Changing a nanobody's contacts with a DUF721 domain, one variant at a time

Target, a DUF721 domain-containing protein from the Parcubacteria group: MPFEKLDNLMSGSLQRAGAAGKVRAAIVANTTLLVIKERFGSKTDQLIVRRFKDGKVTLVCGTSVLAEDIRLVANELIEEINHHLESDVVKQLVAVT
Starting binder, a nanobody of 119 residues: EVQLVESGGGLVQPGGSLRLSCAASGRTFRIILMGWFRQAPGQEREFVALIFLGNGNTDYSDSAKGRFTISRDNAKNTVYLQMNSLKPEDTGVYFCAAVRKRGGLIIYWGQGTQVTVSS

The predicted pose of the binder on its target:
């Protein structure tokens, strides 16, 4: 049965590499939201993950206050997200409004 | 290792419905996500739907939204794709995927089940 690791994939067929990338991005987005919502609670009602690409998670925050709060603790959030993933795939959080 | 067995494919007229099933067996502990992809001849394998087994959160492709529903049974190692209002462009081989978390993330693929939507 075919399988692939979802690390930074450089191998595998082009057909499966694209699909594996979608799954990886969905897992990263779900985990990122879980971690941030646990820390900031209802401040995150409008928080969405816009994109995960090249180790960078882009977050659209509902307020500049939340965006700044995320920036202040970004390294801690990255460590917690990667711990949940059991993989060092997130390198950066970018918070925008 | 994880083994995935899809079923429920077939021939259906446009506007019809099909329900796909995918059963996971083998080393199924720490499966965190299951989903469906599809592939038409000469095309890339395309995301259809996924579900996170921990919290039930779902995601759908634009083409699936409003027509397809991914769900799971209480056993958490079987998922279903209810496909309604089927169109000829939904034709393809539908693959089940599962992601297992163990020292990293590993995606497993089934062998696929054929769905054909034709008059």
């Amino acid at each position: 049965m075919p399988f692939e690791k979802l690390d930074n994939l450089m191998s595998g067929s082009l057909q499966r590499a694209g699909a594996a990338g979608k799954v990886r991005a969905a897992i990263v987005a779900n985990t990122t939201l879980l971690v941030i919502k646990e820390r900031f609670g209802s401040k995150t009602d409008q928080l969405i993950v816009r994109r995960f690409k090249d180790g960078k998670v882009t977050l659209v925050c509902g307020t500049s206050v939340l965006a700044e709060d995320i920036r202040l603790v970004a390294n801690e959030l990255i460590e917690e997200i990667n711990h949940h993933l059991e993989s060092d795939v997130v390198k950066q959080l970018v918070a925008v409004t | 290792e994880v083994q995935l067995v899809e079923s429920g494919g077939g021939l259906v007229q446009p506007g019809g419905s099909l329900r796909l099933s995918c059963a996971a067996s083998g080393r199924t502990f720490r499966i965190i996500l299951m989903g469906w992809f599809r592939q038409a001849p000469g095309q890339e394998r395309e995301f259809v739907a996924l579900i996170f087994l921990g919290n039930g959160n779902t995601d759908y492709s634009d083409s699936a939204k409003g027509r397809f529903t991914i769900s799971r049974d209480n056993a958490k190692n079987t998922v279903y794709l209810q496909m309604n209002s089927l169109k000829p462009e939904d034709t393809g081989v539908y693959f089940c995927a599962a992601v297992r978390k163990r020292g990293g993330l590993i995606i497993y693929w089934g062998q696929g089940t054929q769905v054909t939507v034709s008059s």

Residues are numbered sequentially along each chain, so nanobody positions here do not follow an antibody numbering scheme. The structures and the outcomes below are all computed, not measured: they are likely, but no experiment has verified them.

The binding site on the target has two main parts. One is a helical face running from A19 to N30, where A19, V23, A26 and I27 offer a greasy surface and K22 and N30 add polar spots. The other is the chain's first stretch, M1 to M10, whose middle residues K5, L6 and D7 form a strand. H84, L85 and E86 lie at the edge of the site.

In the starting model, the binder's F52, in CDR2, lies against the target's A26, I27 and N30. Nearby, N57 hydrogen-bonds to N30 and D59 forms a salt bridge with K22. The binder's CDR3 covers the first stretch: the backbones of L105, I107 and the neighboring framework residue W109 pair with those of the target's L6, E4 and P2. From the framework, F37 rests on A19 and V23.

Each variant below carries one or two edits to the incumbent, the best design so far. A variant predicted to bind better becomes the new incumbent; otherwise its edits are dropped.

1. The first variant is L50I/L105I. In the starting design, L50 in CDR2 only grazes the target's A26, while L105 in CDR3 pairs backbone to backbone with L6 and its side chain touches L6 and I27. Versus the incumbent, L50I/L105I is predicted to bind worse. I50 still only grazes A26. I105 keeps I27 but loses both the pairing and the contact with L6, and the binder's V99 lets go of L6 too. Isoleucine is as large and greasy as leucine, so the difference probably lies in its branched shape. The starting design remains the incumbent.

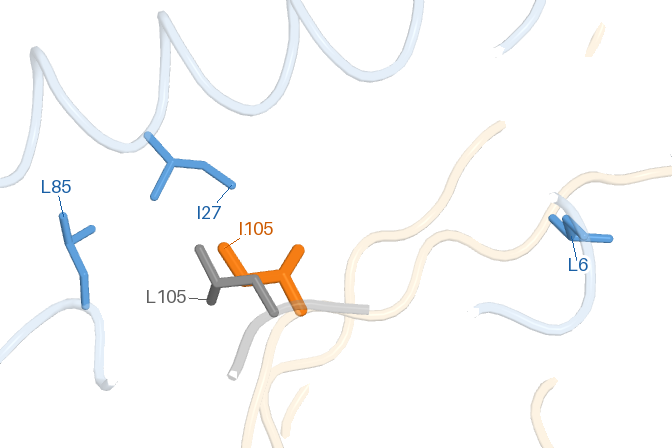
Close-up of L105I, with the old side chain in gray, the new one in orange and the target's L6, I27 and L85 in blue. The close-ups each come from a single predicted structure, whose polar contacts are dashed; some don't hold up in repeat predictions, and the text doesn't count them.

2. Next comes L105R/I107R, two edits in CDR3. L105 has the contacts just described; I107 pairs with the backbone of the target's E4 and lies against E4, L6 and V23. L105R/I107R on the target: a probable impairment, and a large one. The model finds no placement it trusts for either arginine, so there are no new contacts to interpret. A likely reason is that two charged side chains replace two greasy ones where the target offers L6, V23 and I27. The incumbent is unchanged.

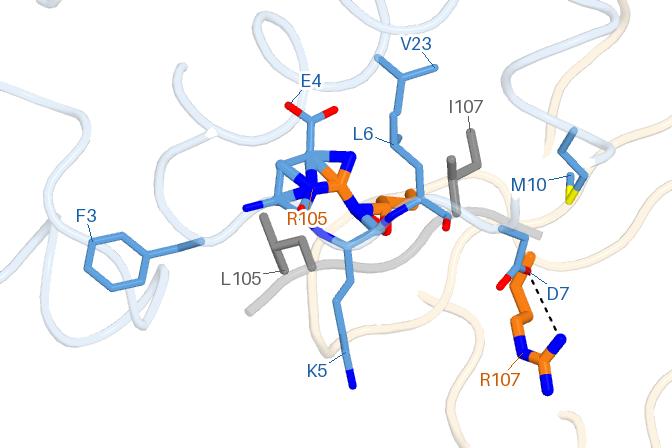
Close-up of L105R and I107R, with the target's F3, E4, K5, L6, D7, M10 and V23.

3. This variant is L105Y/I106T. L105 still pairs with L6 and touches L6 and I27, and its neighbor I106 rests on the target's F3. The model suggests that L105Y/I106T leaves affinity for the target higher than before. Y105 now reaches L9 and I27, and T106 sits against K5. The gain has a price, since V99 loses L6 and I27 and the backbone of G103 loses its hydrogen bond to E86. Tyrosine's larger aromatic side chain may cover more of the target's greasy surface, but the pair alone cannot show which edit helps. Both edits carry forward in the new incumbent.

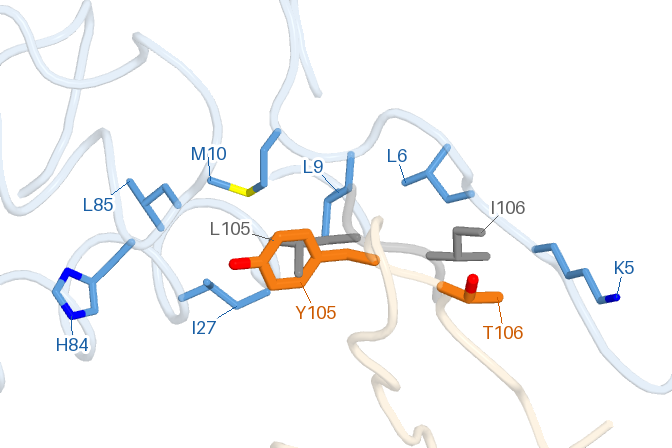
Close-up of L105Y and I106T, with the target's K5, L6, L9, M10, I27, H84 and L85.

4. The edit is G103S, in CDR3. In the current incumbent, G103 has only a slight contact with the target's E86. Once G103S is made, the binder is predicted to grip the target about as tightly as the incumbent does. S103 has the same slight contact with E86. Serine is small, so it probably fits here without disturbing anything. The edit is not kept.

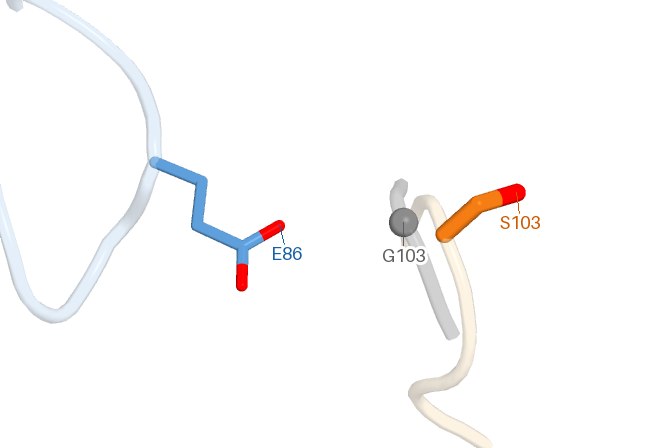
Close-up of G103S, with the target's E86.

5. Y105N changes the tyrosine introduced two variants ago, which touches the target's L9 and I27. The binder with Y105N is predicted to underperform the incumbent. The backbone at N105 pairs with that of L6, and the residue touches L6, but L9 and I27 are no longer covered. Asparagine is smaller and more polar than tyrosine, so it is probably a poorer match for these greasy residues. As a single edit, this ties the loss to position 105. Y105 stays.

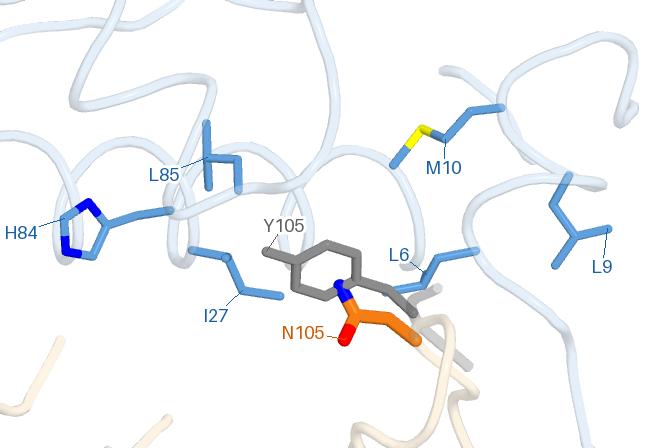
Close-up of Y105N, with the target's L6, L9, M10, I27, H84 and L85.

6. F52Y/K101R edits CDR2 and CDR3 together. F52 lies on the target's A26, I27 and N30, while the side chain of K101 hydrogen-bonds to the backbone of H84. Judged against the incumbent, the F52Y/K101R variant's predicted hold on the target is looser. R101 keeps the bond to H84 and adds a salt bridge with E86. Y52 gains a hydrogen bond to the backbone of A26 but gives up I27, and elsewhere the binder's I32 loses I27 and L50 loses A26. The added polar hydroxyl may suit this greasy patch less well, though the two edits are not separated. The incumbent stands.

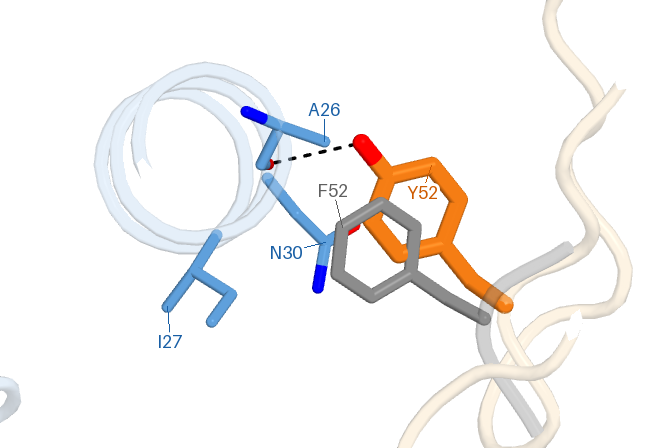
Close-up of F52Y, with the target's A26, I27 and N30.

7. F52D/G104A returns to position 52, where F52 still covers A26, I27 and N30. In CDR3, G104 has only a slight contact with the target's D7. Versus the incumbent, F52D/G104A is predicted to bind far worse. Neither new residue has a placement the model trusts, so its contacts cannot be read. Putting a charged aspartate where a greasy ring sat is a plausible cause, but the share due to G104A is unknown. Both edits are dropped.

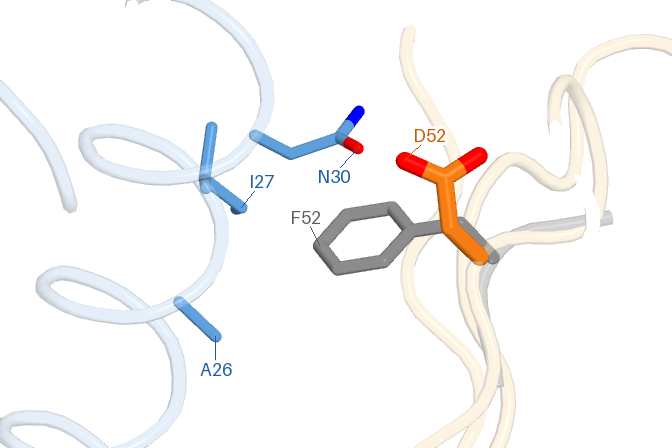
Close-up of F52D, with the variant laid onto the earlier design's pose and the target's A26, I27 and N30 drawn.

8. The edit is T106M, in CDR3, where T106 rests against the target's K5. T106M on the target: a probable wash. M106 still rests on K5, although N55 in CDR2 loses a hydrogen bond to N30. A longer, greasier side chain seems to do the same job here, perhaps because the contact with K5 makes few demands. T106 is retained.

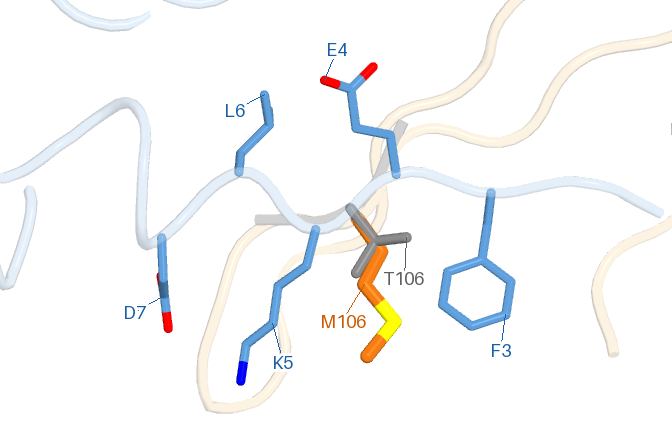
Close-up of T106M, with the target's F3, E4, K5, L6 and D7.

9. L50R/N55F places both edits in CDR2. L50 touches the target's A26, and N55 hydrogen-bonds to N30. The model suggests that L50R/N55F leaves affinity for the target far lower than before. It does not settle on a trusted placement for either residue. Arginine's charge is probably a poor match for small, greasy A26, and N55F removes a side chain that was bonding to N30, but the edits are not tested apart. The incumbent continues unchanged.

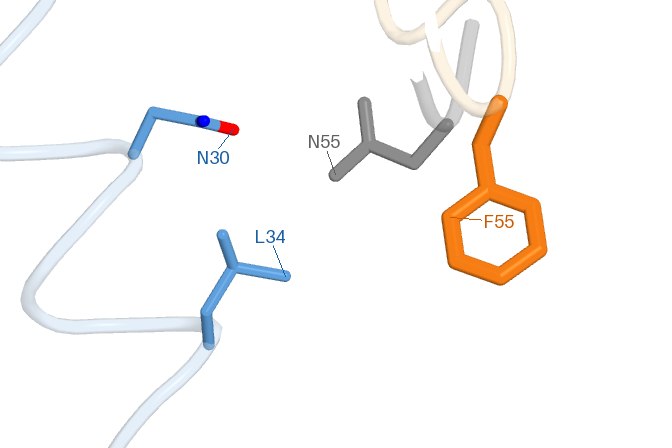
Close-up of N55F, with the variant laid onto the earlier design's pose and the target's N30 and L34 drawn.

10. G104Q/T106V stays within CDR3. G104 only brushes the target's D7, and T106 rests on K5. Once G104Q/T106V is made, the binder is predicted to grip the target about as tightly as the incumbent does. Q104 reaches N8, and V106 remains on K5. The extra contact brings no visible gain, and the contacts do not say why. Neither edit is kept.

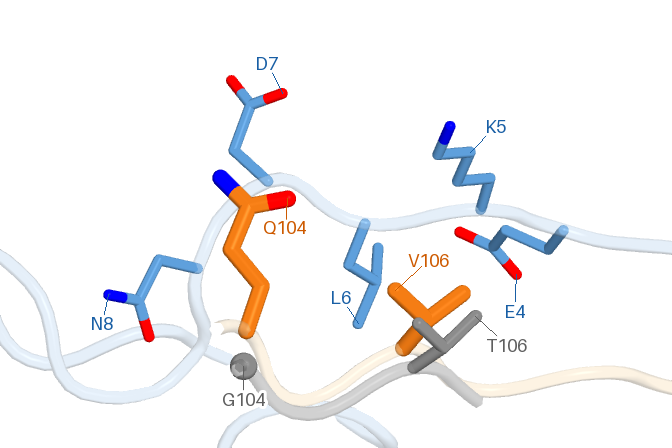
Close-up of G104Q and T106V, with the target's E4, K5, L6, D7 and N8.

11. I107L is a single edit in CDR3. I107 lies against the target's L6, A20 and V23. The binder with I107L is predicted to outbind the incumbent. L107 has fewer contacts than I107 had, keeping only A20, so the contacts do not explain the gain. The two side chains are equally large and greasy, which leaves their difference in shape as the likeliest reason. L107 joins Y105 and T106 in the new incumbent.

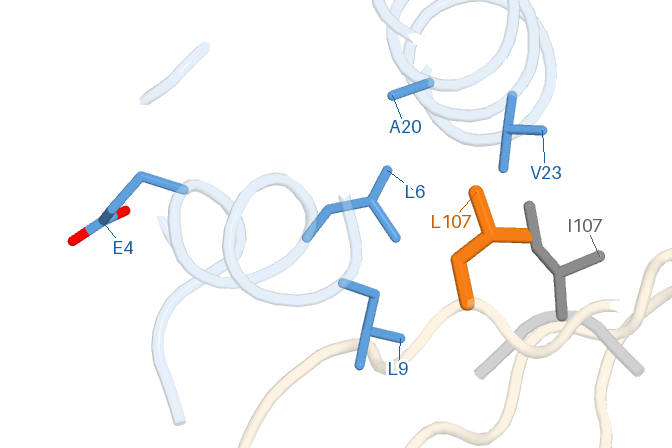
Close-up of I107L, with the target's E4, L6, L9, A20 and V23.

12. F52Q tests position 52 by itself. F52 still covers the target's A26, I27 and N30. Judged against the incumbent, the F52Q variant's predicted hold on the target is looser. Q52 touches only A26, and the whole binder shifts: F37 trades V23 for L14 and A17, the backbone of F47 pairs with that of A17, L50 loses A26 and N57 loses its hydrogen bond to N30. Glutamine is polar and has no ring, so it probably covers this greasy patch less well. F52 stays.

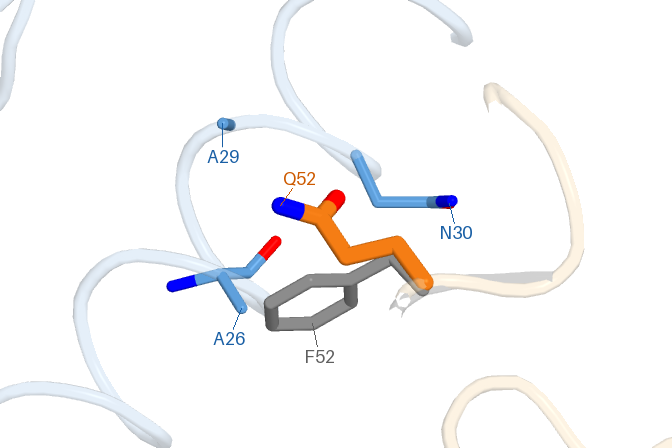
Close-up of F52Q, with the old binder laid onto the new pose and the target's A26, A29 and N30 drawn.

13. F52S/Y105M edits both CDR2 and CDR3. F52 has its usual three contacts, and Y105 now touches the target's F3 and I27 while its side chain hydrogen-bonds to the backbone of L85. Versus the incumbent, F52S/Y105M is predicted to bind worse. S52 merely grazes N30. M105 touches L6, L9 and I27, and its backbone pairs with that of E4, but the bond to L85 is gone. The binder shifts again, and N57 loses N30. Serine is probably too small to replace the phenylalanine, though the cost of Y105M cannot be separated out. The incumbent holds.

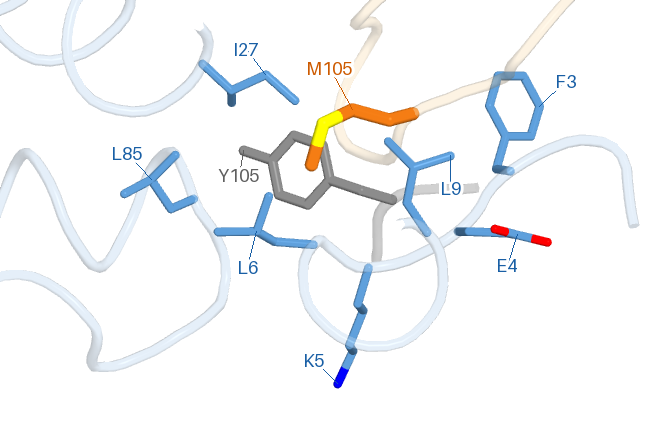
Close-up of Y105M, with the target's F3, E4, K5, L6, L9, I27 and L85.

14. L107V changes the recently introduced leucine, which rests on the target's A20. L107V on the target: a probable impairment, and a large one. V107 has no lasting contact with the target, and the binder's pose shifts. Valine is greasy but smaller than leucine, so it probably falls short of the surface that L107 reaches. This is a single edit, so the loss belongs to position 107. L107 remains.

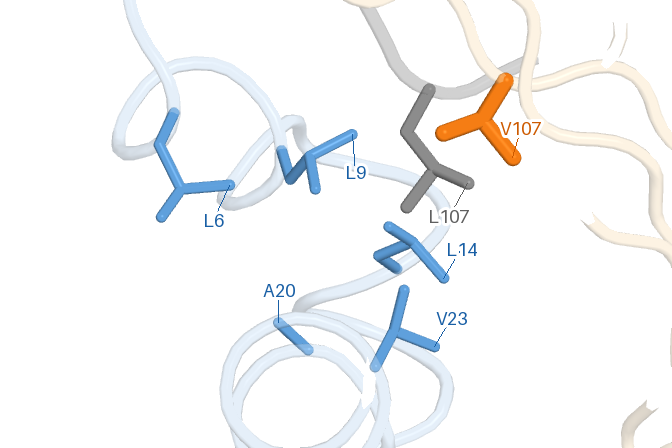
Close-up of L107V, with the target's L6, L9, L14, A20 and V23.

15. F52L/G103V pairs CDR2 with CDR3. F52 covers A26, I27 and N30, and G103 has its slight contact with the target's E86. The model suggests that F52L/G103V leaves affinity for the target far lower than before. L52 keeps only N30, while V103 still just grazes E86. The pose shifts, and L33 loses I27, N57 loses N30 and Y105 loses its bond to L85. Leucine is greasy but lacks the aromatic ring, which may be why it covers less, although G103V may contribute. Both edits are dropped.

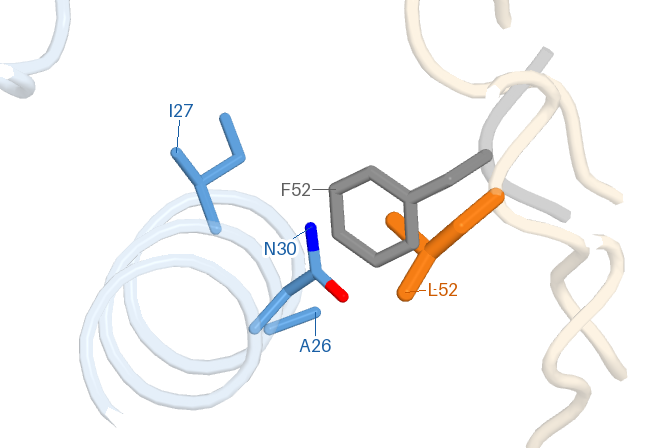
Close-up of F52L, with the target's A26, I27 and N30.

16. R102G/G103R swaps two neighbors in CDR3. R102 has no lasting contact with the target, and G103 only grazes E86. Once R102G/G103R is made, the binder is predicted to grip the target more tightly than the incumbent does. G102 and R103 both touch E86 only lightly. The clearer changes are in the framework, where E1 gains a salt bridge with the target's K5 and Q3 reaches F3, while L50 loses A26. Arginine's positive charge near negative E86 may help a little, but the contacts do not fully explain the gain. Both edits carry forward.

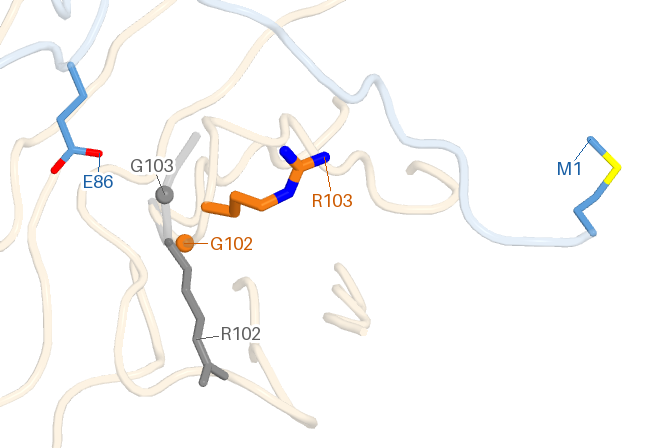
Close-up of R102G and G103R, with the target's M1 and E86.

The last incumbent is the best design overall. It carries R102G, G103R, L105Y, I106T and I107L, and it is predicted to bind far better than the starting design.

Final design: EVQLVESGGGLVQPGGSLRLSCAASGRTFRIILMGWFRQAPGQEREFVALIFLGNGNTDYSDSAKGRFTISRDNAKNTVYLQMNSLKPEDTGVYFCAAVRKGRGYTLYWGQGTQVTVSS

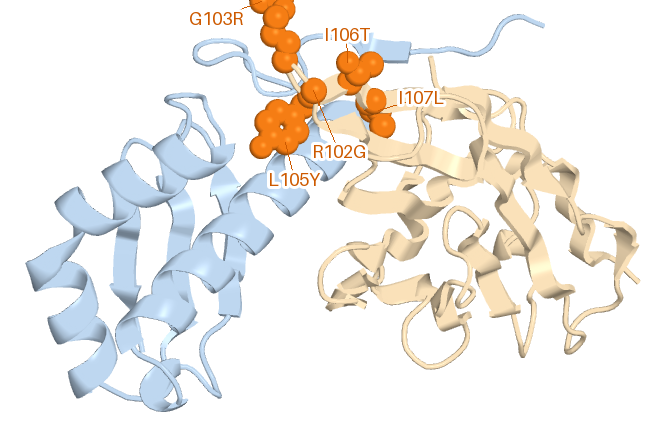
The whole final complex, with the target in pale blue, the binder in pale orange and the side chains that differ from the start as orange spheres.

What this target wants from a binder, as far as these predictions go, is a large greasy ring on its helix and a well-shaped CDR3 along its first stretch. At position 52 the predictions favor phenylalanine against A26, I27 and N30. Every replacement ranks lower, although only glutamine was tried alone. At 105 they favor tyrosine, which in the final model touches M10, I27 and L85; asparagine alone is worse, and arginine or methionine fares badly only in company with other edits. At 107 they favor leucine over isoleucine and, by a wide margin, over valine, so shape and size matter there as well as greasiness.

Other positions are more forgiving. Threonine and methionine appear interchangeable at 106, and valine probably is too, so that site can be chosen for other reasons. Position 103 accepts serine, and arginine there does well when glycine sits at 102. Around the edges, the final model keeps D59 on K22, N57 on N30 and K101 on H84 and E86, but no edit tests any of these by itself. The predictions advise against putting charge on the greasy surface, as the variants with arginine at 50, 105 and 107 or aspartate at 52 suggest, though each of those carried a second edit. They also show that counting contacts is a poor guide, since I107L ranks better with fewer.